# Reading the interface between a minibinder and a ThiamineS protein

The surface that the binder covers on its target, a ThiamineS protein from Methanothrix, has a largely nonpolar middle built from strands and neighboring loops. Beside it lies a short helix that presents a glutamate. The binder is a helical protein of 92 residues.

The target sequence, which may be one domain of the protein: MISVSVRIFAGVESERQLVLPEGTSYYEILDLLGINPETVAITRDGVPVPFNDLVLPGEIEIIRVVSAG

The starting binder: SEAPARAARRWEALSADLRDLLTEAQRLVIEYLKSGMIDEELARELEEIKRETKAQLKKDGVSVSEALEKFKDYFGLSDSNPHFKFLKKLLN

Co-folded model of the target and the binder:
């Protein structure tokens, strides 16, 4: 099991602590959280990560577009 | 499970310099869209990365369309993803 801290920026900031099996992908985190992958980016240490990559322990950011208009 | 490996190989066929520029361009796009606000420094960085990326595409003989498709597939994004849509708008 690995520990992942998720900061979610969707107009309002929130944070989740997840304990996940080793070999979990970022796609699976989105699915677990009920987040549509078509609406977000995922970064780790500010760097975009591919959704199919395996998640490492630590902190990630899930960033939803704020309507700018 | 073979699709991610194929996407990675296609992405890795792009030059290292082009991959770095595309990733940095996306990083800047994400930063911009996170706040909905743009300051003068971010605007300058976006314009600079646009110019550098287009120059690298020309140097490598790679079309904007080809590079964006490989980026999209590698990062697992869809054509409707707003961060990716902005990257396409930036580079076209």
């Amino acid at each position: 099991m690995i520990s992942v801290s998720v900061r979610i920026f969707a107009g309002v900031e929130s944070e989740r602590q997840l304990v996940l099996p080793e070999g979990t992908s970022y796609y699976e985190i989105l699915d677990l959280l009920g987040i549509n992958p078509e609406t977000v980016a995922i970064t780790r240490d500010g760097v975009p990560v591919p959704f199919n990559d395996l998640v490492l322990p630590g902190e990630i950011e899930i960033i939803r577009v704020v309507s700018a208009g | 499970s073979e699709a991610p490996a194929r996407a990675a190989r296609r992405w890795e066929a792009l030059s290292a310099d082009l991959r770095d520029l595309l990733t940095e361009a996306q990083r800047l796009v994400i930063e911009y869209l996170k706040s909905g606000m743009i300051d003068e420094e971010l605007a300058r960085e976006l314009e600079e990365i646009k110019r550098e990326t287009k120059a690298q595409l020309k140097k490598d003989g790679v079309s904007v369309s080809e590079a964006l498709e490989k980026f999209k597939d590698y990062f697992g994004l869809s054509d409707s993803n707003p961060h990716f849509k902005f990257l396409k708008k930036l580079l076209n």

In the starting model, the binder's second helix lies across the target's strands and Pro48, and its fourth helix meets the target loop from Pro48 to Phe51. The following binder loop and the start of the fifth helix reach the target's Glu38, Val40 and Val65. All structures and binding effects described here are computed, and none is measured. Each candidate is made from the running best and compared with it.

## 1. I30T and F75M

In the variant carrying I30T and F75M, predicted recognition of the target is far poorer. In the starting binder, Ile30 of the second helix rests against the target's Ala41, Thr43, Pro48 and Ile63. Phe75 of the fourth helix covers the target's Pro48, Val49 and Pro50 and forms a backbone hydrogen bond with its Phe51.

The candidate cannot be placed reliably on the target, so its new contacts are unknown. Threonine is smaller and more polar than isoleucine, and methionine replaces a flat ring with a flexible chain. Either could loosen the nonpolar packing.

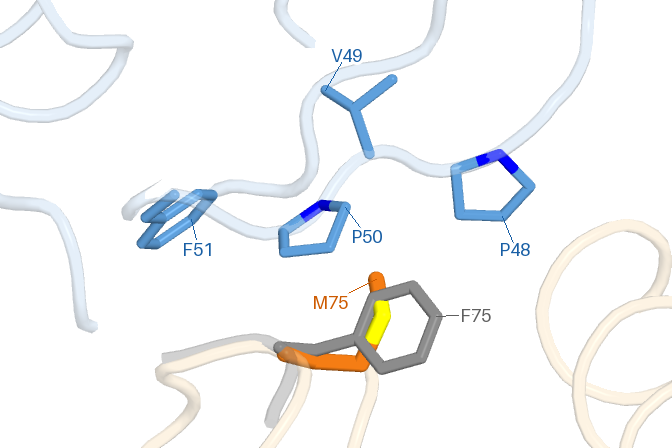
The F75M site near target Pro48, Val49, Pro50 and Phe51, with the old side chain gray, the new one orange and target residues blue. Only one of the repeated predictions is pictured each time, with dashes for its possible hydrogen bonds; the text goes by what most predictions agree on, which may be fewer bonds.

## 2. S35D and G76D

The pair S35D and G76D gives what is predicted to be a much looser binder than the running best. Binder Ser35, in the second helix, only grazes the target's Val66, and binder Gly76, in a loop, only grazes its Phe51. No dependable binding arrangement emerges for the candidate. Both mutations put a negative charge beside a nonpolar target residue, and losing glycine may also strain the loop, but these possible causes cannot be separated.

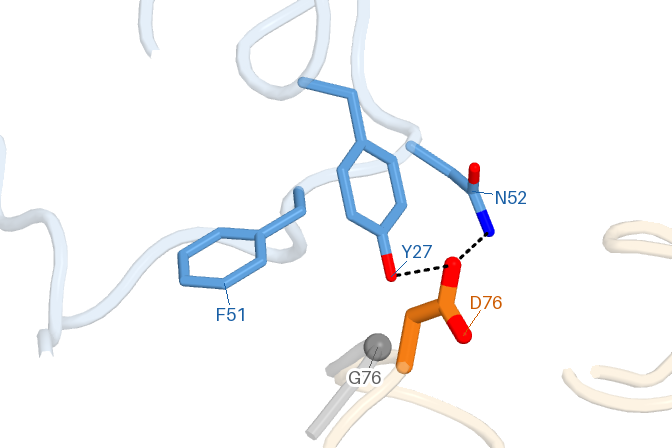
The G76D site with target Tyr27, Phe51 and Asn52.

## 3. M37E

For the M37E variant, the computed binding result is a gain over the running best. Binder position 37 lies in a loop and has no lasting contact with the target as either methionine or glutamate, so contacts do not explain the gain. A charged side chain may simply suit this part of the binder better. M37E is carried forward.

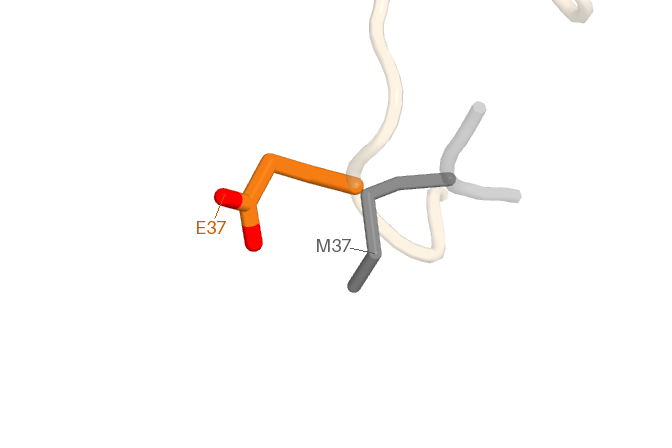
The M37E site, with no target residue close enough to be drawn.

## 4. R27V

Relative to the running best, R27V weakens the predicted association with the target. Binder Arg27, in the second helix, lies against the target's Gly46 and Pro48, whereas the shorter valine reaches only Pro48. Lost reach may contribute, as may the poorer fit of valine's branched side chain in a helix. Arg27 stays.

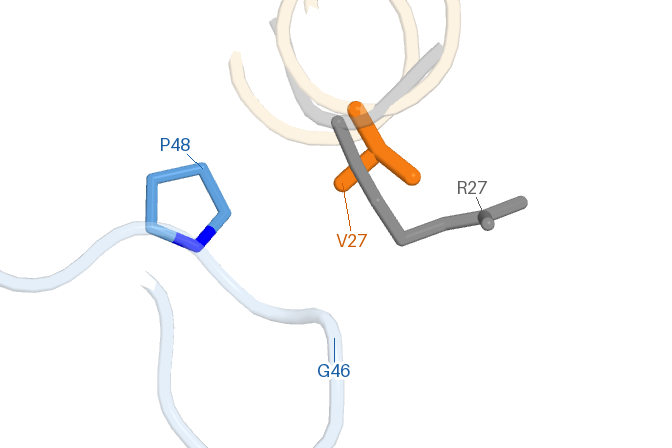
The R27V site with target Gly46 and Pro48.

## 5. Q26N and R27K

Together, Q26N and R27K are expected to impair binding severely. These neighbors in the binder's second helix both touch the target's Pro48, and Arg27 also touches its Gly46. The mutations look conservative, since one keeps an amide and the other a positive charge, yet the candidate's position on the target becomes uncertain. Length and shape may matter here, although neither mutation can be blamed individually.

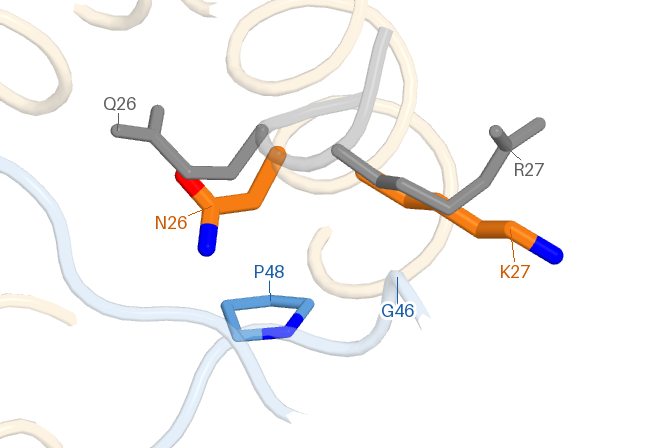
The Q26N and R27K sites with target Gly46 and Pro48.

## 6. I30L

Binding is modelled for I30L, which hurts it badly. Binder Ile30 sits among the target's Ala41, Thr43, Pro48 and Ile63, and with leucine there the model finds no convincing way to dock the binder. The two side chains have the same size and similar hydrophobicity, but isoleucine branches closer to the backbone. The likely lesson is that this site needs a particular shape as well as nonpolar character.

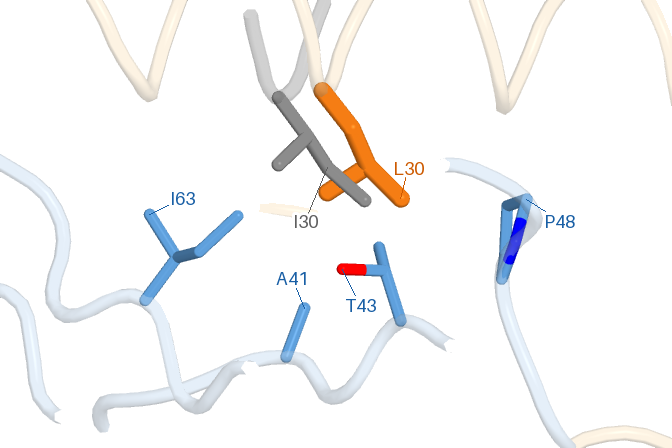
The I30L site with target Ala41, Thr43, Pro48 and Ile63.

## 7. N81K

In the N81K variant, predicted recognition of the target is much poorer. In the running best, binder Asn81, in the loop before the fifth helix, lies against the target's Glu38 and hydrogen bonds to the backbone of Glu38 and Val40. Lysine still touches Glu38 and bonds to the target backbone, at Pro37 and Val40.

The losses appear elsewhere. Binder Ile30 leaves target Thr43, binder Leu77 leaves target Phe51, and binder His83 leaves target Val40, although binder Ser78 gains a hydrogen bond to target Glu38. The longer side chain may keep its local bonds only by shifting the binder.

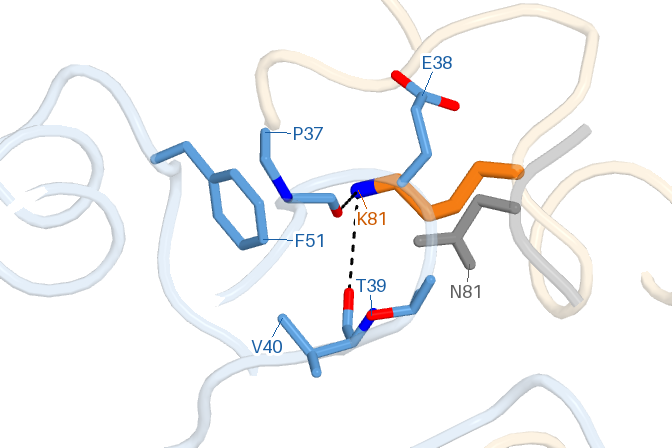
The N81K site with target Pro37, Glu38, Thr39, Val40 and Phe51.

## 8. L33G and F75W

With L33G and F75W, the candidate is predicted to be a far looser binder than the running best. Binder Leu33, in the second helix, covers the target's Val65, while binder Phe75 spans its Pro48 to Pro50. The mutant has no well-defined placement. Glycine removes a nonpolar side chain and tends to destabilize helices, and tryptophan may be too large for the space phenylalanine fills. Either change could account for the result.

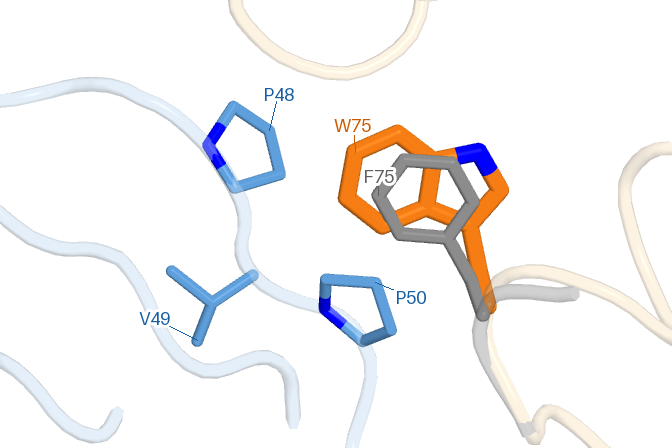
The F75W site with target Pro48, Val49 and Pro50.

## 9. P4T

For the P4T variant, the computed binding result is approximate parity with the running best. Binder Pro4, in the first helix, rests on the target's Asn52, which threonine only brushes. This contact at the edge of the interface apparently contributes little. The running best is unchanged.

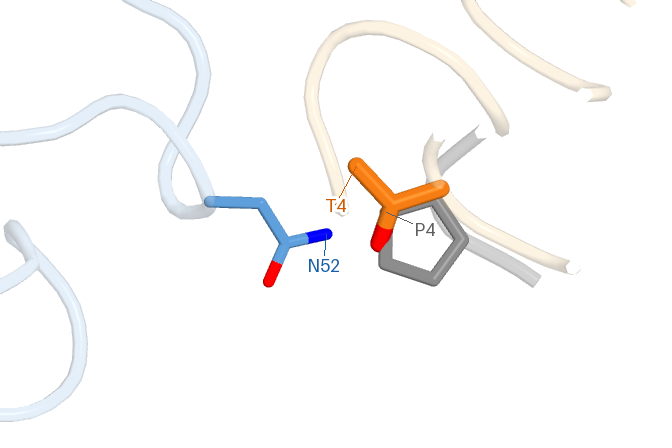
The P4T site with target Asn52.

## 10. P4R

Relative to the running best, P4R weakens the modelled association with the target. Where binder Pro4 touches only the target's Asn52, arginine lies against Asn52 and Asp53, hydrogen bonds to the Asn52 backbone and forms a salt bridge with Asp53. However, binder Ile30 loses its packing on target Thr43, and binder Asn81 loses its packing on target Glu38. Exposed polar bonds compete with water and may not repay these losses. Pro4 is kept.

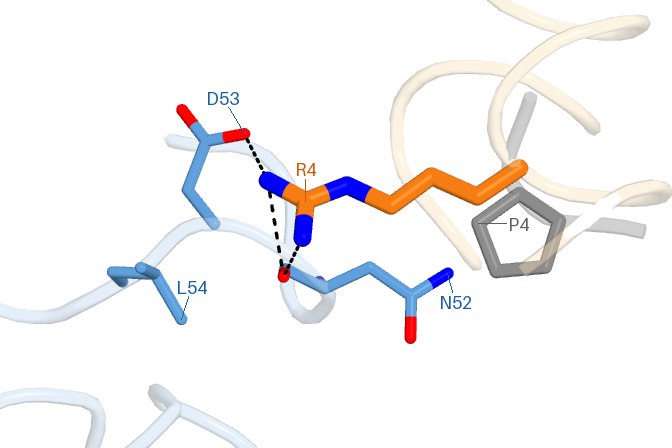
The P4R site with target Asn52, Asp53 and Leu54.

## 11. P4Y

P4Y probably improves binding, according to the prediction. The binder's new tyrosine keeps proline's contact with the target's Asn52 and extends to its Pro50 and Asp53. Aromatic rings pack well against proline, and neither threonine nor arginine reaches Pro50, so this added surface is a plausible source of the gain. P4Y joins M37E in the running best.

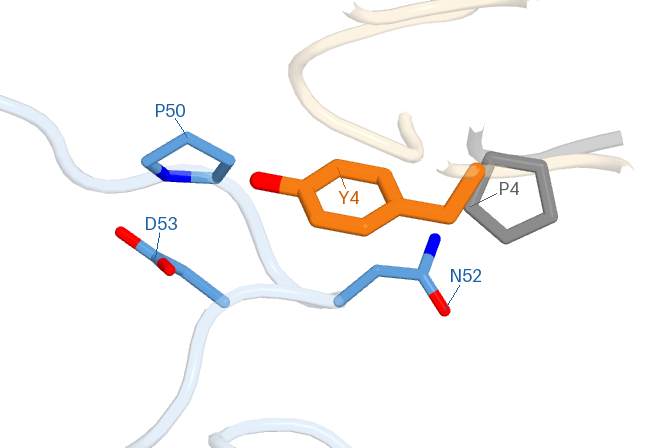
The P4Y site with target Pro50, Asn52 and Asp53.

## 12. K34Y

Binding is modelled for K34Y, which hurts it. Binder Lys34, in the second helix, lies against the target's Phe9 and Ile63, presumably through its hydrocarbon stem. Tyrosine touches the same residues, but the binder's Arg27 loses target Gly46, its Asn81 loses the hydrogen bond to target Val40, and its His83 no longer packs against Val40. Binder Ser78 gains a hydrogen bond to target Glu38. The rigid ring may displace the binder where flexible lysine can adapt, and Lys34 stays.

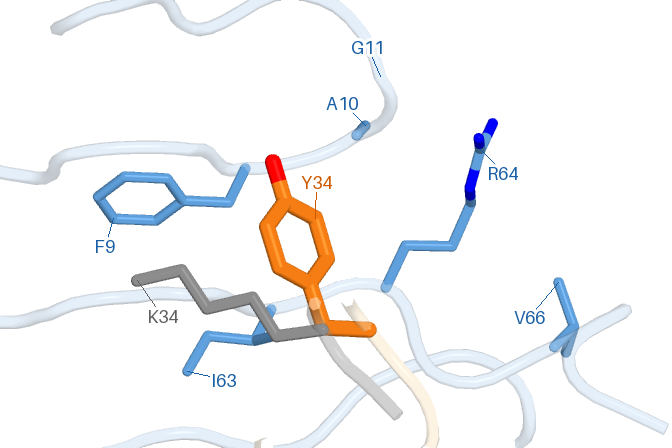
The K34Y site with target Phe9, Ile63, Arg64 and Val66.

## 13. S80E

In the S80E variant, predicted recognition of the target is essentially intact. Binder Ser80, a loop residue, hydrogen bonds to the target's Glu38, while glutamate makes only glancing contact with it. The bond seems dispensable, and the new side chain may avoid repulsion by keeping clear of the like charge. The mutation is not carried forward.

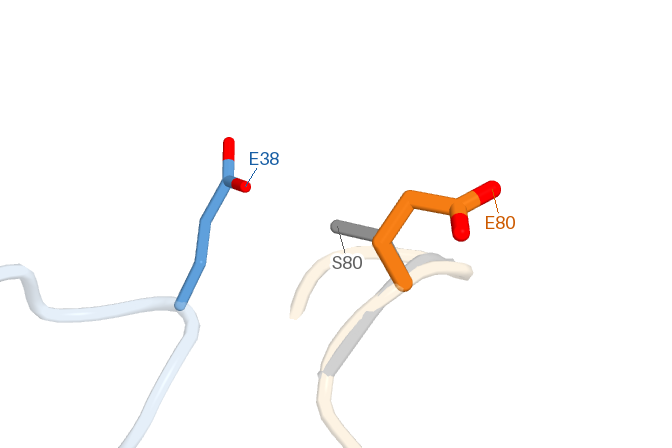
The S80E site with target Glu38.

## 14. I30L and L33I

The combination of I30L and L33I yields a much looser predicted binder than the running best. In the second helix, binder Leu30 keeps the target's Ala41, Pro48 and Ile63 but loses Thr43. Binder Ile33 still covers target Val65 but lacks the backbone hydrogen bond that Leu33 makes to target Val66.

Elsewhere, binder Lys34 gains a salt bridge with target Glu61, and binder His83 gains hydrogen bonds to the target backbone at Ala41 and Ile63, without rescuing the candidate. I30L alone also fares very poorly in candidate 6, so it may be sufficient to explain the loss.

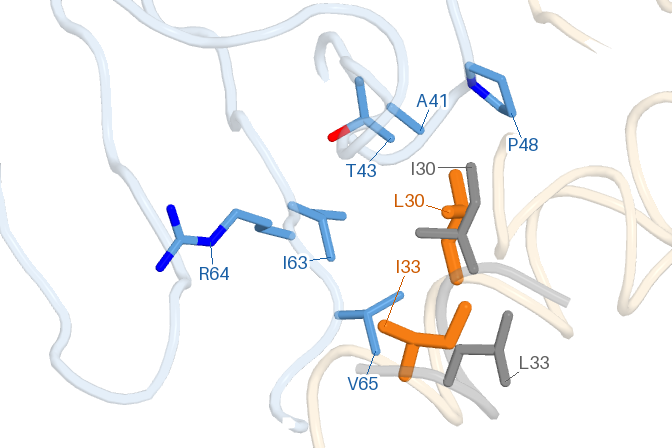
The I30L and L33I sites with target Ala41, Thr43, Pro48, Ile63 and Val65.

## 15. S80R and H83Q

For the variant with S80R and H83Q, the computed binding result is a large gain over the running best. Binder Arg80 replaces serine's hydrogen bond to the target's Glu38 with packing and a salt bridge. In the fifth helix, binder His83 lies against the target's Val40, Ala41 and Val65, whereas glutamine keeps the Ala41 contact and hydrogen bonds to the Val40 backbone.

Binder Pro82 also gains contact with target Val66. Meanwhile, binder Arg27 leaves target Gly46 and Pro48, and binder Gly76 loses a backbone hydrogen bond to target Tyr27. Charge pairing and a well-placed amide are both plausible benefits, but neither mutation is tested alone. Both are carried forward.

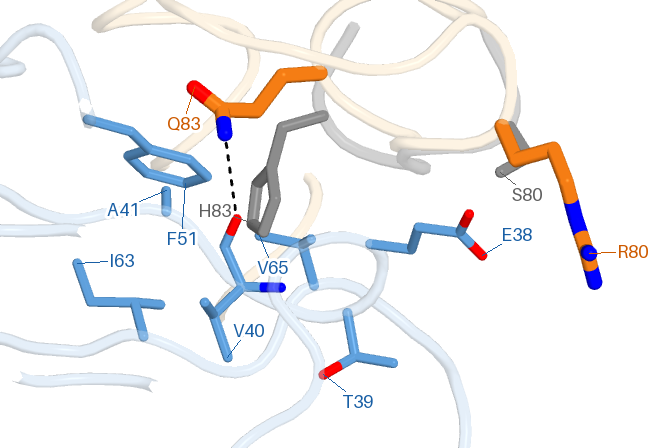
The S80R and H83Q sites with target Glu38, Val40, Ala41 and Val65.

## 16. A16P and Q26L

Relative to the running best, A16P with Q26L weakens the predicted association with the target. Both lie in the binder's second helix. Position 16 makes no persistent target contact with either side chain, though proline can bend a helix. Leu26 touches the target's Pro48, as glutamine does. Binder Arg27 regains Pro48, while binder Ile30 loses target Ile63, which suggests a less favorable seating of the helix. The pair is set aside.

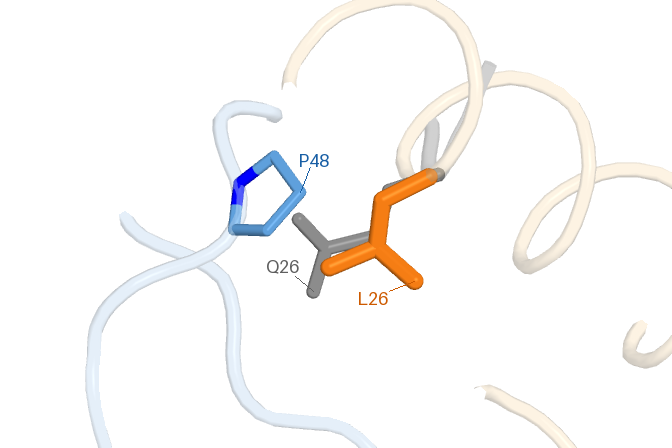
The Q26L site with target Pro48.

## 17. Q26L

Q26L alone is expected to impair binding greatly. Binder Leu26 again keeps glutamine's contact with the target's Pro48, and binder Arg27 regains contact with that proline. These contacts explain neither the loss nor why it is milder when A16P is present. Glutamine's polar tip may suit this position better than a wholly nonpolar side chain. Gln26 stays.

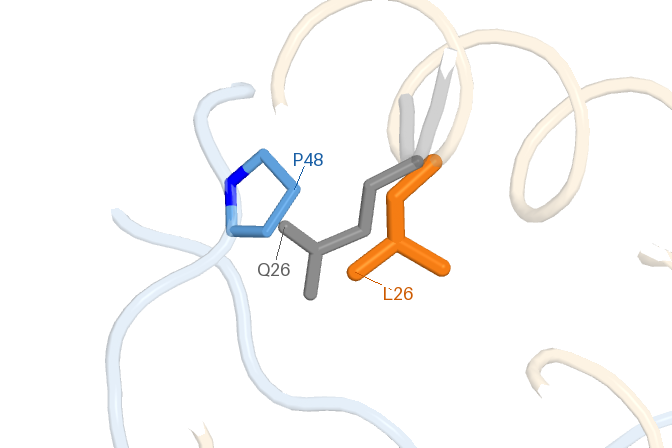
The Q26L site with target Pro48.

## The resulting design

The best design overall is candidate 15, which carries P4Y, M37E, S80R and H83Q. It is predicted to bind far better than the starting design, and its interface is modelled with confidence.

Its sequence: SEAYARAARRWEALSADLRDLLTEAQRLVIEYLKSGEIDEELARELEEIKRETKAQLKKDGVSVSEALEKFKDYFGLSDRNPQFKFLKKLLN

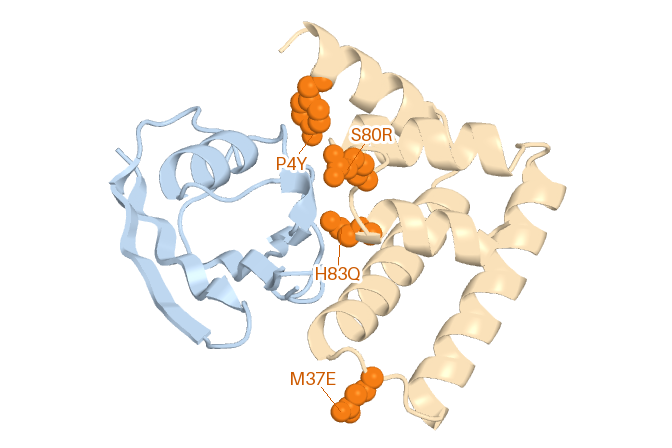
The final complex, with the target pale blue, the binder pale orange and the side chains that differ from the start as orange spheres.

## What this target favors in a binder

At the center, the predictions favor closely fitted nonpolar side chains: binder Ile30 against the target's Ala41, Pro48 and Ile63, Leu33 against its Val65, and Phe75 along its Pro48 to Pro50. The evidence is clearest for Ile30, since the other two are changed only in pairs. Nearby, they favor keeping the binder's Gln26 beside target Pro48, Arg27 over valine, and flexible Lys34 against target Phe9 and Ile63.

Around the target's Glu38 and Val40, the favored binder residues are polar: a compact Asn81 that bonds to the backbone, and the pairing of positively charged Arg80 with the amide of Gln83. At the edge by the target's Pro50, tyrosine is the best side chain tried at binder position 4. Away from the interface, glutamate is preferred to methionine at binder position 37.

The predictions argue against leucine at binder positions 26 and 30, lysine at 81, tyrosine at 34, arginine at 4, and aspartates placed together at 35 and 76. More generally, they disfavor new hydrogen bonds or salt bridges that come at the expense of existing packing, unless the interface as a whole is computed to benefit.